The target was a dinitrogenase iron-molybdenum cofactor biosynthesis domain-containing protein from Methanomassiliicoccales.

Target sequence: MEADKPRMTLDGYYHWISVNGERYEMDVIIHRDGSVTERFEELSIPYKYGFHIPLSEAELDFLKQEKPKKVIIGCGYKGMMDLTLGAKEFMKSFDYVAKTTQDAIQIINEGKEQDFVAIMHVKC

Starting antibody Fv, numbered sequentially along each chain: VH: QVQLVESGGVVVQPGGSLRLSCAASGFTLDGGSMHWVRQAPGKGLEWVSLIVLLVDVAHYSDSVKGRFTISRDNSKNSLYLQMNSLRTEDTALYYCAKIPPYDSSGGLFHAWGQGTLVTVSS VL: QSVLTQPPSASGTPGQRVTISCSGSSANIGYADVNWYQHLPGTAPKLLIYSNNKRPSGVPDRFSGSKSGTSASLAISGLQSEDEADYYCAAWDEDGDLVFGGGTKLTVL

This is the structural model for those sequences.
């Protein structure tokens, strides 16, 4: 990244997340350049097991192109989004943390690392 | 091959404390969730607590919030339930159960133990 | 009083089809998938149906599940004496807690 992106301010509660004042009522990816797109969770539907759609390796290929210094995963406000075994194997090539979405918001707001991608689940 | 074995159930007086253990074998505590589920005499299954292994987050039913604490020790491959301020309505057979991590091919293994009996009686 | 409502009992004769209902709300069955458990007293509960209608390996295809709206149903066709057991539905709720039905005692006459 040639220049630091602006420091981000996040907020959120069950069913939504706000990124720099813009509200999203679905899961999002915060890209390395600070842009926000909707998580494409449909790619993980075949990995659904029991009650939840996990974060699967099928959603993660974009990280090979962005190559962030850190990946921050918000696993829902109740922590219920798990990673598939394939996602965990994929993520061995990255410095990542998996936290509740509240804790992930706090990590981003503290701003100690500005070179990151975040994947943020906004339900339980 | 996959096995859960609960232990620690005894007779205890109201107001007392007790710690249950659940030893896991055939898998590691690295994904999915571990649960305690109980069955009181003559009643159905009641979910008690879970821990989500990825993020180490615990959930509790309203009936046990503030009195029970779920925990795990990966080095012993074990789950625990610390039960404080026990009441007679906590009398039950306590099961340990595993919901496996996502992407298990070849079917869903949903491991349960045989249970350990807790009796809260004066 | 369980969060999910099941009939307390059901019965049938060998060869018949029996259904067991499970009624919930938008916060549980309307939110998340339903599992069914078979429980023979003195043994561990056994997963019978997951993701509303899927069977684990080793569960006969005469067991089937369905979900519509905030209700779910377990069907057992070709009833056998070994099917005499307690049956429980379970679902996650929107708070991430697991909830069970009250259980149905199935008697094979």
């Amino acid at each position: 990244m040639e220049a630091d992106k602006p420091r981000m301010t996040l907020d959120g509660y069950y069913h939504w997340i706000s990124v720099n004042g813009e509200r999203y009522e679905m899961d999002v990816i915060i890209h390395r350049d600070g842009s926000v797109t909707e998580r494409f969770e449909e790619l993980s539907i075949p990995y659904k097991y029991g009650f939840h759609i996990p974060l699967s390796e099928a959603e993660l290929d974009f990280l090979k192109q962005e190559k962030p210094k850190k990946v921050i995963i918000g696993c829902g406000y109740k922590g219920m989004m798990d990673l598939t075994l394939g996602a965990k194997e994929f993520m061995k090539s990255f410095d990542y943390v998996a936290k509740t979405t509240q804790d992930a918001i706090q990590i981003i707001n503290e701003g100690k690392e500005q070179d990151f991608v975040a994947i943020m689940h906004v339900k339980c | 091959q996959v096995q859960l074995v609960e232990s620690g159930g005894v007779v205890v007086q109201p107001g007392g404390s007790l710690r249950l253990s659940c030893a896991a074998s055939g898998f590691t505590l690295d994904g999915g969730s571990m649960h305690w589920v109980r069955q009181a005499p003559g009643k159905g299954l009641e979910w008690v607590s879970l821990i989500v292994l990825l993020v180490d987050v615990a959930h509790y039913s309203d009936s046990v919030k503030g009195r029970f604490t779920i925990s795990r020790d990966n080095s012993k491959n074990s789950l625990y339930l610390q039960m404080n301020s026990l009441r007679t309505e906590d009398t039950a057979l306590y099961y340990c159960a595993k919901i496996p991590p996502y992407d298990s091919s070849g079917g869903l293994f949903h491991a349960w133990g045989q249970g350990t009996l807790v009796t809260v009686s004066s | 009083q369980s969060v999910l409502t099941q009939p307390p009992s059901a019965s049938g004769t060998p060869g018949q089809r029996v259904t067991i209902s499970c009624s919930g709300s938008s916060a549980n069955i309307g939110y998340a998938d339903v599992n069914w458990y078979q429980h023979l007293p003195g043994t561990a509960p056994k997963l019978l149906i997951y993701s509303n209608n899927k069977r684990p390996s080793g569960v006969p295809d005469r067991f089937s599940g369905s979900k519509s709206g905030t209700s779910a149903s377990l069907a057992i066709s070709g009833l056998q004496s070994e099917d005499e057991a307690d049956y429980y539905c379970a679902a996650w709720d929107e708070d991430g807690d697991l909830v069970f039905g009250g259980g149905t005692k199935l008697t094979v006459l």

All structures and binding changes described here were computed predictions, not experimental observations.

## Variant 1

The changes L to I at heavy position 54 (CDR-H2) and Y to L at light position 31 (CDR-L1) seemed to hurt predicted binding. Heavy L54 had rested against target D82, L83 and A98; isoleucine, which branches closer to the backbone, kept only L83 and A98. Light L31 reached target F51, but light S51 and E94 lost their hydrogen bonds to target G50 and Y14. New contacts elsewhere apparently did not compensate, and the starting design remained the running best.

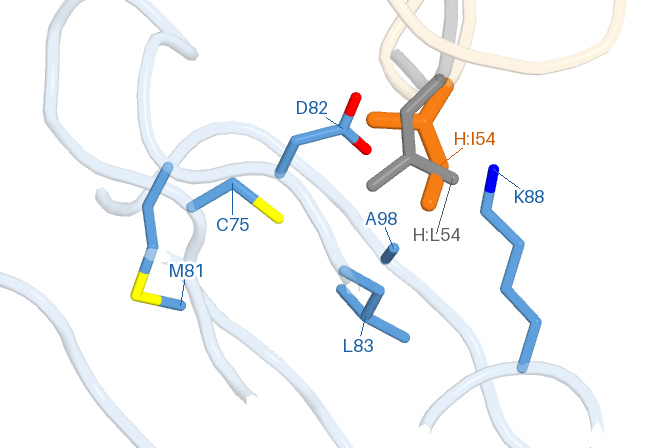
L to I at heavy position 54 near target D82, L83 and A98, with the old side chain gray, the new one orange and target residues blue. Throughout, dashed lines are the polar contacts of just the one model drawn; some don't hold up in repeat predictions, and the text doesn't count them.

## Variant 2

The variant with G to A at heavy position 31 (CDR-H1), Y to K at light position 31 and A to K at light position 32 looked like a large step backward in the model. Heavy A31 remained peripheral, light K31 grazed target F51, and light K32 lay against it. Heavy L54 lost target L83. The added positive charges may have suited this aromatic patch poorly, but the contacts did not explain so large a decline.

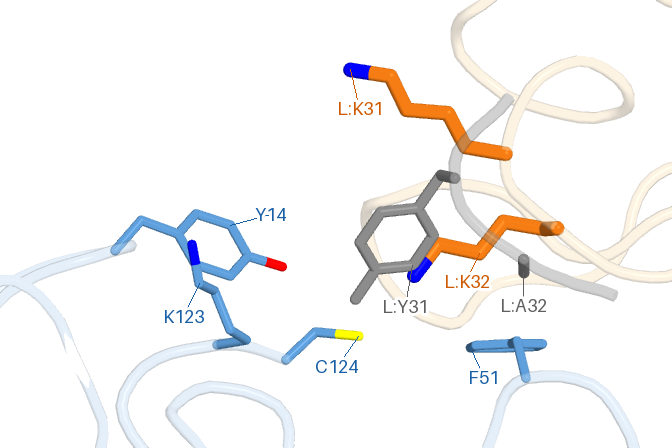
Y to K at light position 31 and A to K at light position 32, near target Y14, F51 and C124.

## Variant 3

With L to G at heavy position 108 (CDR-H3), D to S at light position 33 and G to L at light position 96 (CDR-L3), predicted binding was worse. Glycine removed the side chain that had met target Y49, and heavy P100 lost that ring too. Serine traded a salt bridge with target K48 for a hydrogen bond to the target G50 backbone. Light L96 gained contact with target F51, K78, M80 and C124, apparently too little to offset the losses.

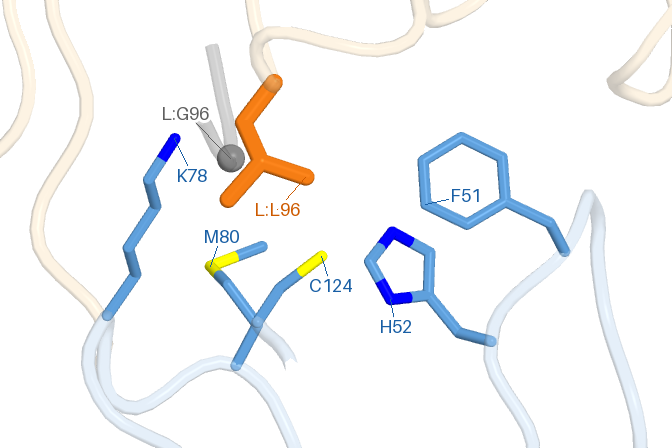
G to L at light position 96, beside target F51, K78, M80 and C124.

## Variant 4

Changing L to Y at both heavy positions 54 and 108 was predicted to make the binder much less potent than the running best. The pose shifted, and heavy Y54 left target D82, L83 and A98 for Y47 and a backbone hydrogen bond with L85. Heavy Y108 made no stable contact, and heavy G32 lost its hydrogen bond to target D82. The rings may have been too bulky for the spaces the leucines had occupied.

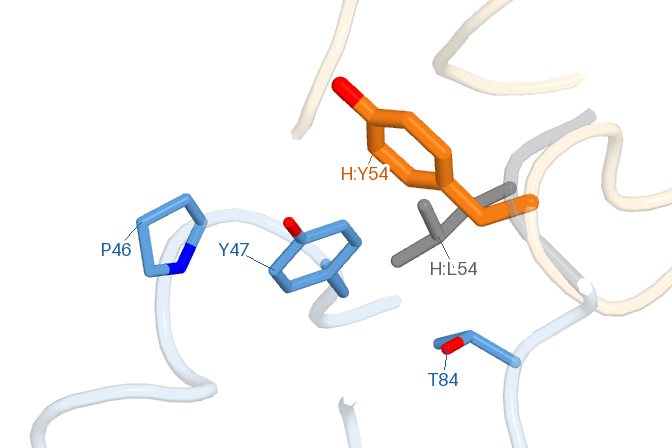
L to Y at heavy position 54 near target P46, Y47 and T84, with the old binder overlaid on the new pose.

## Variant 5

Together, L to D at heavy position 108, D to G at light position 33 and W to F at light position 92 appeared to weaken modelled binding. Aspartate did not replace leucine's contact with target Y49, and glycine could not form the salt bridge with target K48. The smaller ring of light F92 kept target F51 but lost M80. Each change gave up a contact, so none could be singled out.

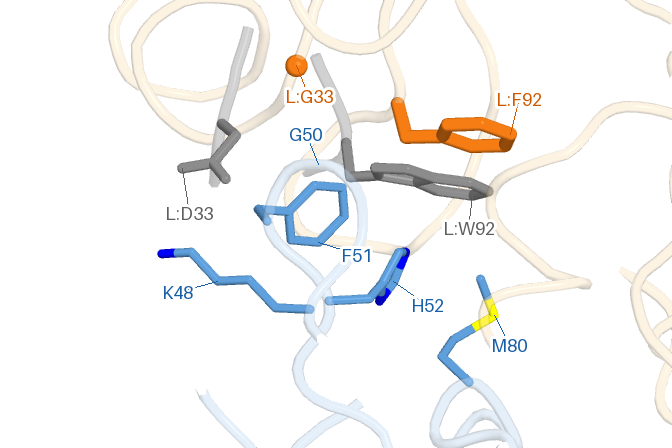
W to F at light position 92 and D to G at light position 33, near target K48, F51 and M80.

## Variant 6

The variant with G to R at heavy position 107 and L to Y at heavy position 108 looked like a setback in the prediction. Where glycine had made no lasting contact, arginine met target Y49, hydrogen-bonded to the M80 backbone and formed a salt bridge with D82. However, heavy Y108 disengaged and the pose shifted, separating heavy G32 and L54 from target D82 and heavy V52 from target M80. The new contacts seemed to come at the expense of established ones.

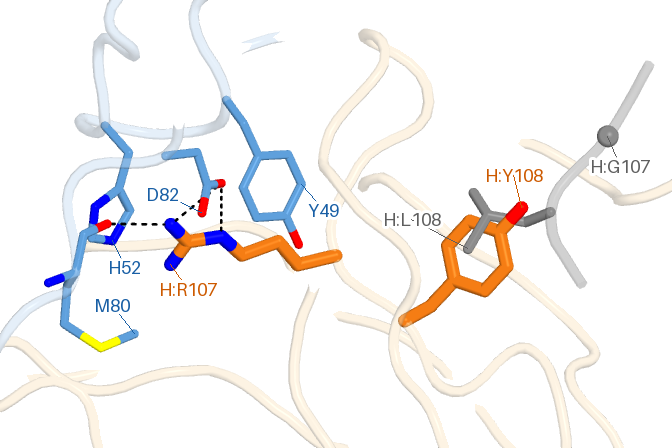
G to R at heavy position 107 and L to Y at heavy position 108 near target Y49, M80 and D82, with the old binder overlaid on the new pose.

## Variant 7

With L to N at heavy position 54 and P to S at heavy position 100, computed binding was far worse. Asparagine only brushed the target residues that leucine had covered, including D82, L83 and A98, and serine lost proline's contact with target Y49. Both changes replaced nonpolar packing with polar groups that found no hydrogen-bond partner on the target, a plausible cause of the decline.

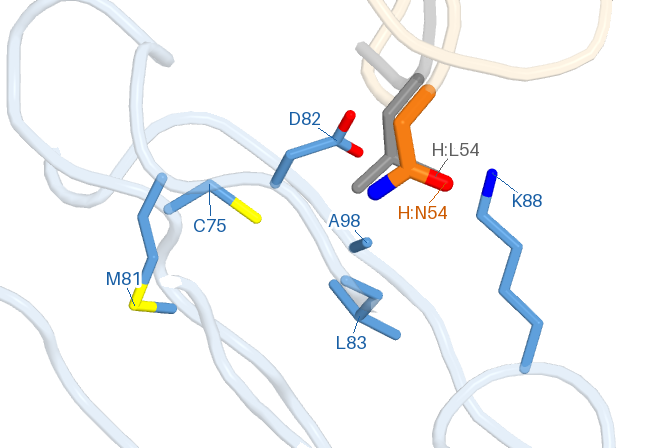
L to N at heavy position 54, near target D82, L83, K88 and A98.

## Variant 8

Changing G to N at heavy position 32 and E to Y at light position 94 was predicted to lower potency relative to the running best. Both positions kept their backbone hydrogen bonds, to target D82 and Y14 respectively. The tyrosine also lay against target Y14 and H15 and hydrogen-bonded to H15. Elsewhere, heavy P100 lost target Y49 and light S51 lost target G50, suggesting that this loop mattered more than the added contacts.

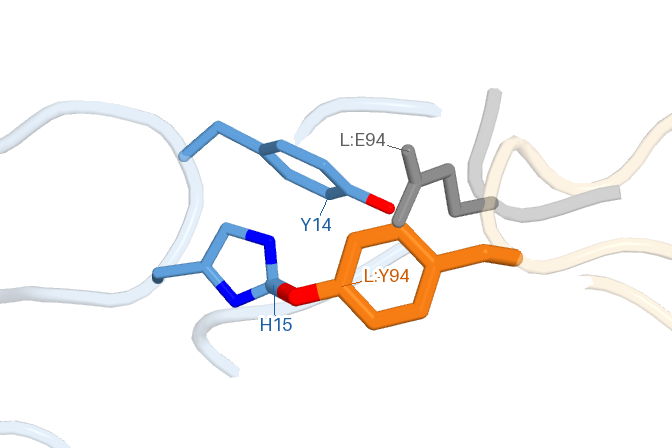
E to Y at light position 94, beside target Y14 and H15.

## Variant 9

The changes V to I at heavy position 55 and W to F at light position 92 seemed to help predicted binding. Isoleucine retained valine's contacts with target C75, G79 and the strand residues A98 and K99, and with its extra carbon also reached T100. Light F92 held target F51 and M80 and added H52, unlike in variant 5, so its fit appeared to depend on context. Heavy L50 and I99 gained target M80 and F51 respectively, although heavy L54 lost target D82 and heavy P100 moved from target Y49 to G50. Both changes were carried forward in the new running best.

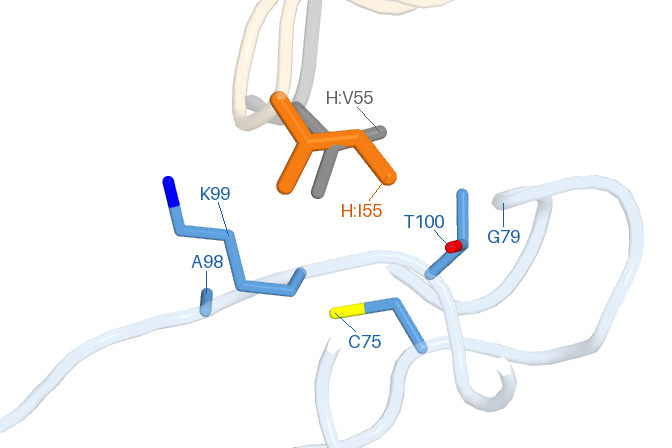
V to I at heavy position 55, among target C75, G79, A98, K99 and T100.

## Variant 10

A light-chain variant with Y to G at position 31, S to T at position 51 (CDR-L2) and F to H at position 92 looked like a step backward in the model. Glycine lost the hydrogen bond to target Y14 and the contact with C124 that tyrosine made in the running best, and threonine lost the bond to target G50. In a shifted pose, the more polar light H92 met target Y49 instead of F51, H52 and M80. The light chain had probably lost too much of its hold.

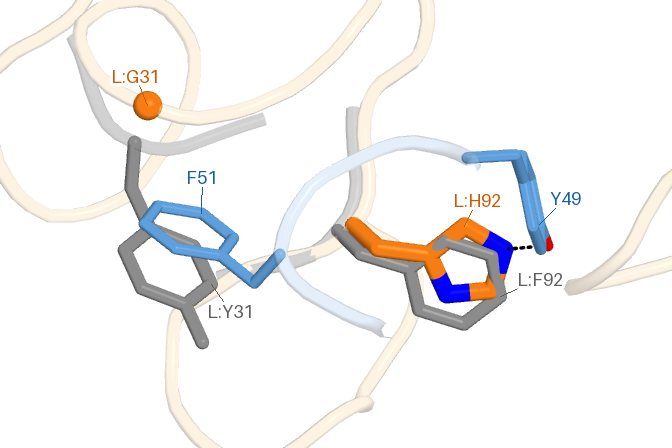
Y to G at light position 31 and F to H at light position 92 near target Y49 and F51, with the old binder overlaid on the new pose.

## Variant 11

With G to N at heavy position 31 and P to L at heavy position 101, predicted binding was better. Glycine had only skirted target D82 and K88, whereas asparagine reached the helix residue L85. Heavy L101 made no stable contact, but heavy I99 and P100 now lay against target Y49, and light N35 met target G50. Removing the proline may have let CDR-H3 settle differently, although the two effects were not separated. This variant became the running best.

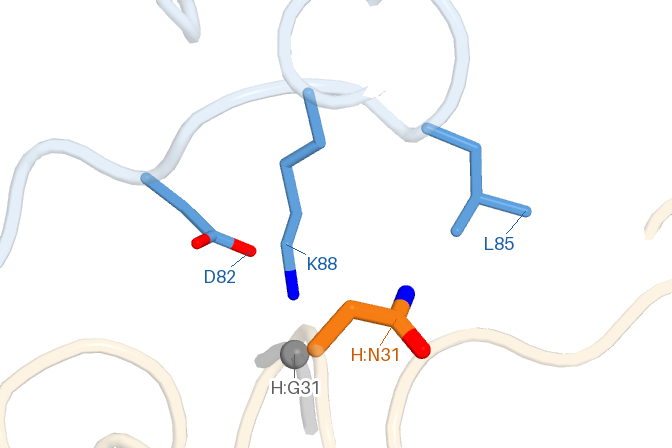
G to N at heavy position 31, near target D82, L85 and K88.

## Variant 12

Changing G to D at heavy position 107, D to M at light position 93 and D to E at light position 95 was predicted to make the binder more potent than the running best. Light D95 had scarcely reached target K78; the longer glutamate lay along it and formed a salt bridge. Heavy D107 made no stable contact, and light M93 only grazed target F51 and H52. The pose shifted, bringing heavy L101 onto target M80 and D82, while heavy N31 left target L85. The salt bridge and the new packing were both plausible contributors, and all three changes were kept.

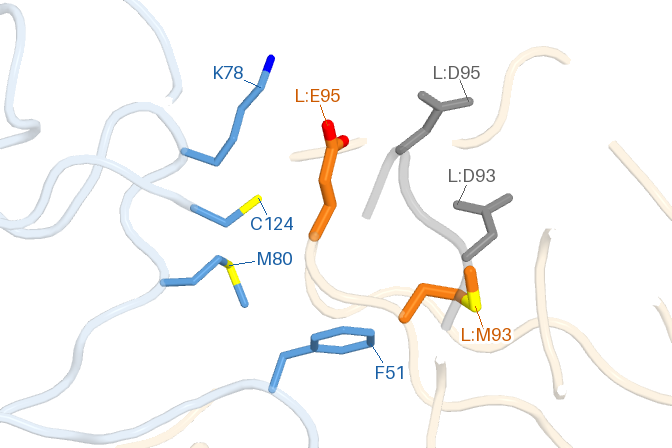
D to E at light position 95 and D to M at light position 93 near target F51, K78 and C124, with the old binder overlaid on the new pose.

## Variant 13

The changes I to L at heavy position 99 and D to P at heavy position 103 appeared to hurt modelled binding severely. Position 99 had little target contact before or after. Heavy D103 had shared a backbone hydrogen bond with target Y47; proline, which lacks an amide hydrogen and restricts the backbone, lost that bond and met target Y49 instead. Heavy L101 also lost target M80, and heavy H110 its hydrogen bond to target Y49, suggesting a wider disturbance of CDR-H3.

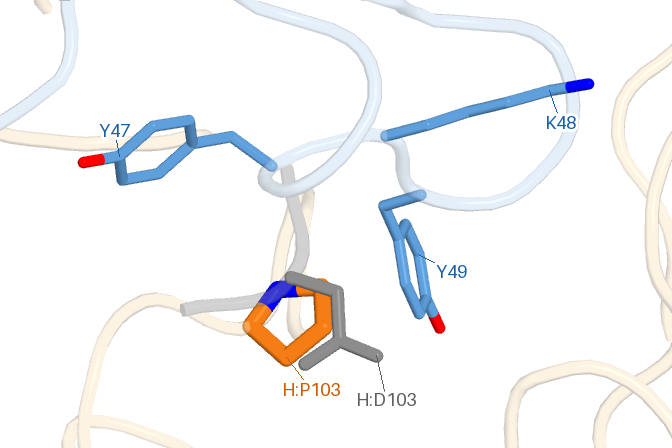
D to P at heavy position 103, beside target Y47, K48 and Y49.

## Variant 14

The variant with Y to W at heavy position 102 and A to M at light position 32 looked like a major setback in the prediction. Heavy Y102 had contacted target Y47, P54, D82 and T84 and hydrogen-bonded to the L85 backbone. Tryptophan, larger and without a hydroxyl, met only target Y49, and heavy L101 and D103 lost contacts as well. Light position 32 touched target F51 either way, so the tryptophan was the likelier cause.

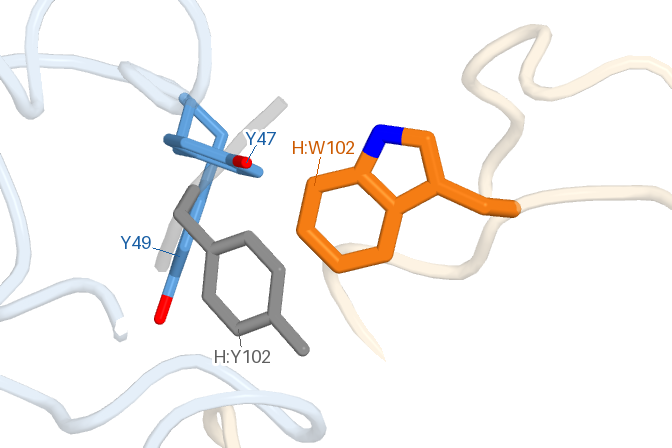
Y to W at heavy position 102 near target Y47 and Y49, with the old binder overlaid on the new pose.

## Variant 15

With I to V at heavy position 55 and F to W at light position 92, computed binding was much worse. The shorter valine lost target A98 and T100, tryptophan lost target H52, and heavy L101 came away from target M80 and D82. This reversal of variant 9 supported the value of the pair without showing which member mattered more.

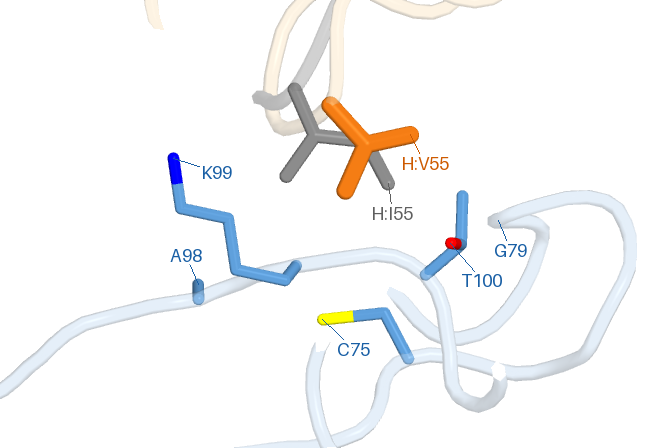
I to V at heavy position 55, near target C75, G79, A98, K99 and T100.

## Variant 16

Changing L to S at heavy position 54 and N to S at light position 35 was predicted to leave the binder far less potent than the running best. Heavy S54 hydrogen-bonded to target D82 and K88 but gave up leucine's packing against D82 and A98, and heavy I55 lost target T100. The shorter light S35 lost asparagine's hydrogen bond to target Y49. Exposed polar bonds, which compete with water, may have been a poor substitute for leucine's packing.

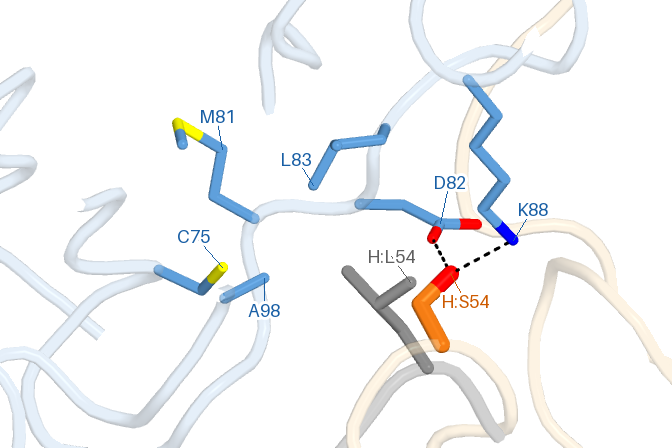
L to S at heavy position 54, near target D82, K88 and A98.

## Final design and target preferences

Variant 12 was the best overall, with a confidently modelled interface and far better predicted binding than the start. It carried heavy N31, I55, L101 and D107 and light F92, M93 and E95.

Final sequence: VH: QVQLVESGGVVVQPGGSLRLSCAASGFTLDNGSMHWVRQAPGKGLEWVSLIVLLIDVAHYSDSVKGRFTISRDNSKNSLYLQMNSLRTEDTALYYCAKIPLYDSSGDLFHAWGQGTLVTVSS VL: QSVLTQPPSASGTPGQRVTISCSGSSANIGYADVNWYQHLPGTAPKLLIYSNNKRPSGVPDRFSGSKSGTSASLAISGLQSEDEADYYCAAFMEEGDLVFGGGTKLTVL

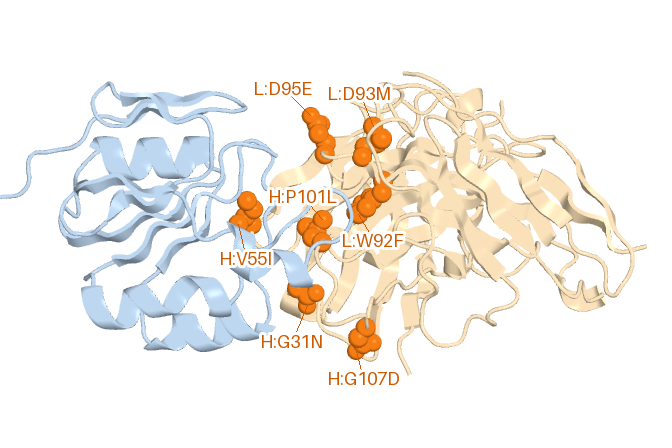
The final complex, with the target pale blue, the binder pale orange and side chains that differed from the start as orange spheres.

Although no change was tested alone, the predictions favored aliphatic side chains near the target strand: leucine at heavy 54 against A98, and isoleucine at heavy 55 spanning C75, G79 and A98 to T100. In CDR-H3 they favored leucine at 101 against target M80 and D82, tyrosine at 102 between target Y47 and T84, and a backbone at 103 able to hydrogen-bond with target Y47. Target Y49 was best served by packing from heavy P100 and L108 and hydrogen bonds from heavy H110 and light N35. The light chain also did best with phenylalanine at 92 beside target H52 and glutamate at 95 paired with target K78.

The predictions disfavored variants that replaced heavy L54 or L108, put tryptophan at heavy 102 or proline at heavy 103, or placed lysines beside target F51. Added contacts often failed to help when the existing hold on the target loops around Y49 and D82 was weakened.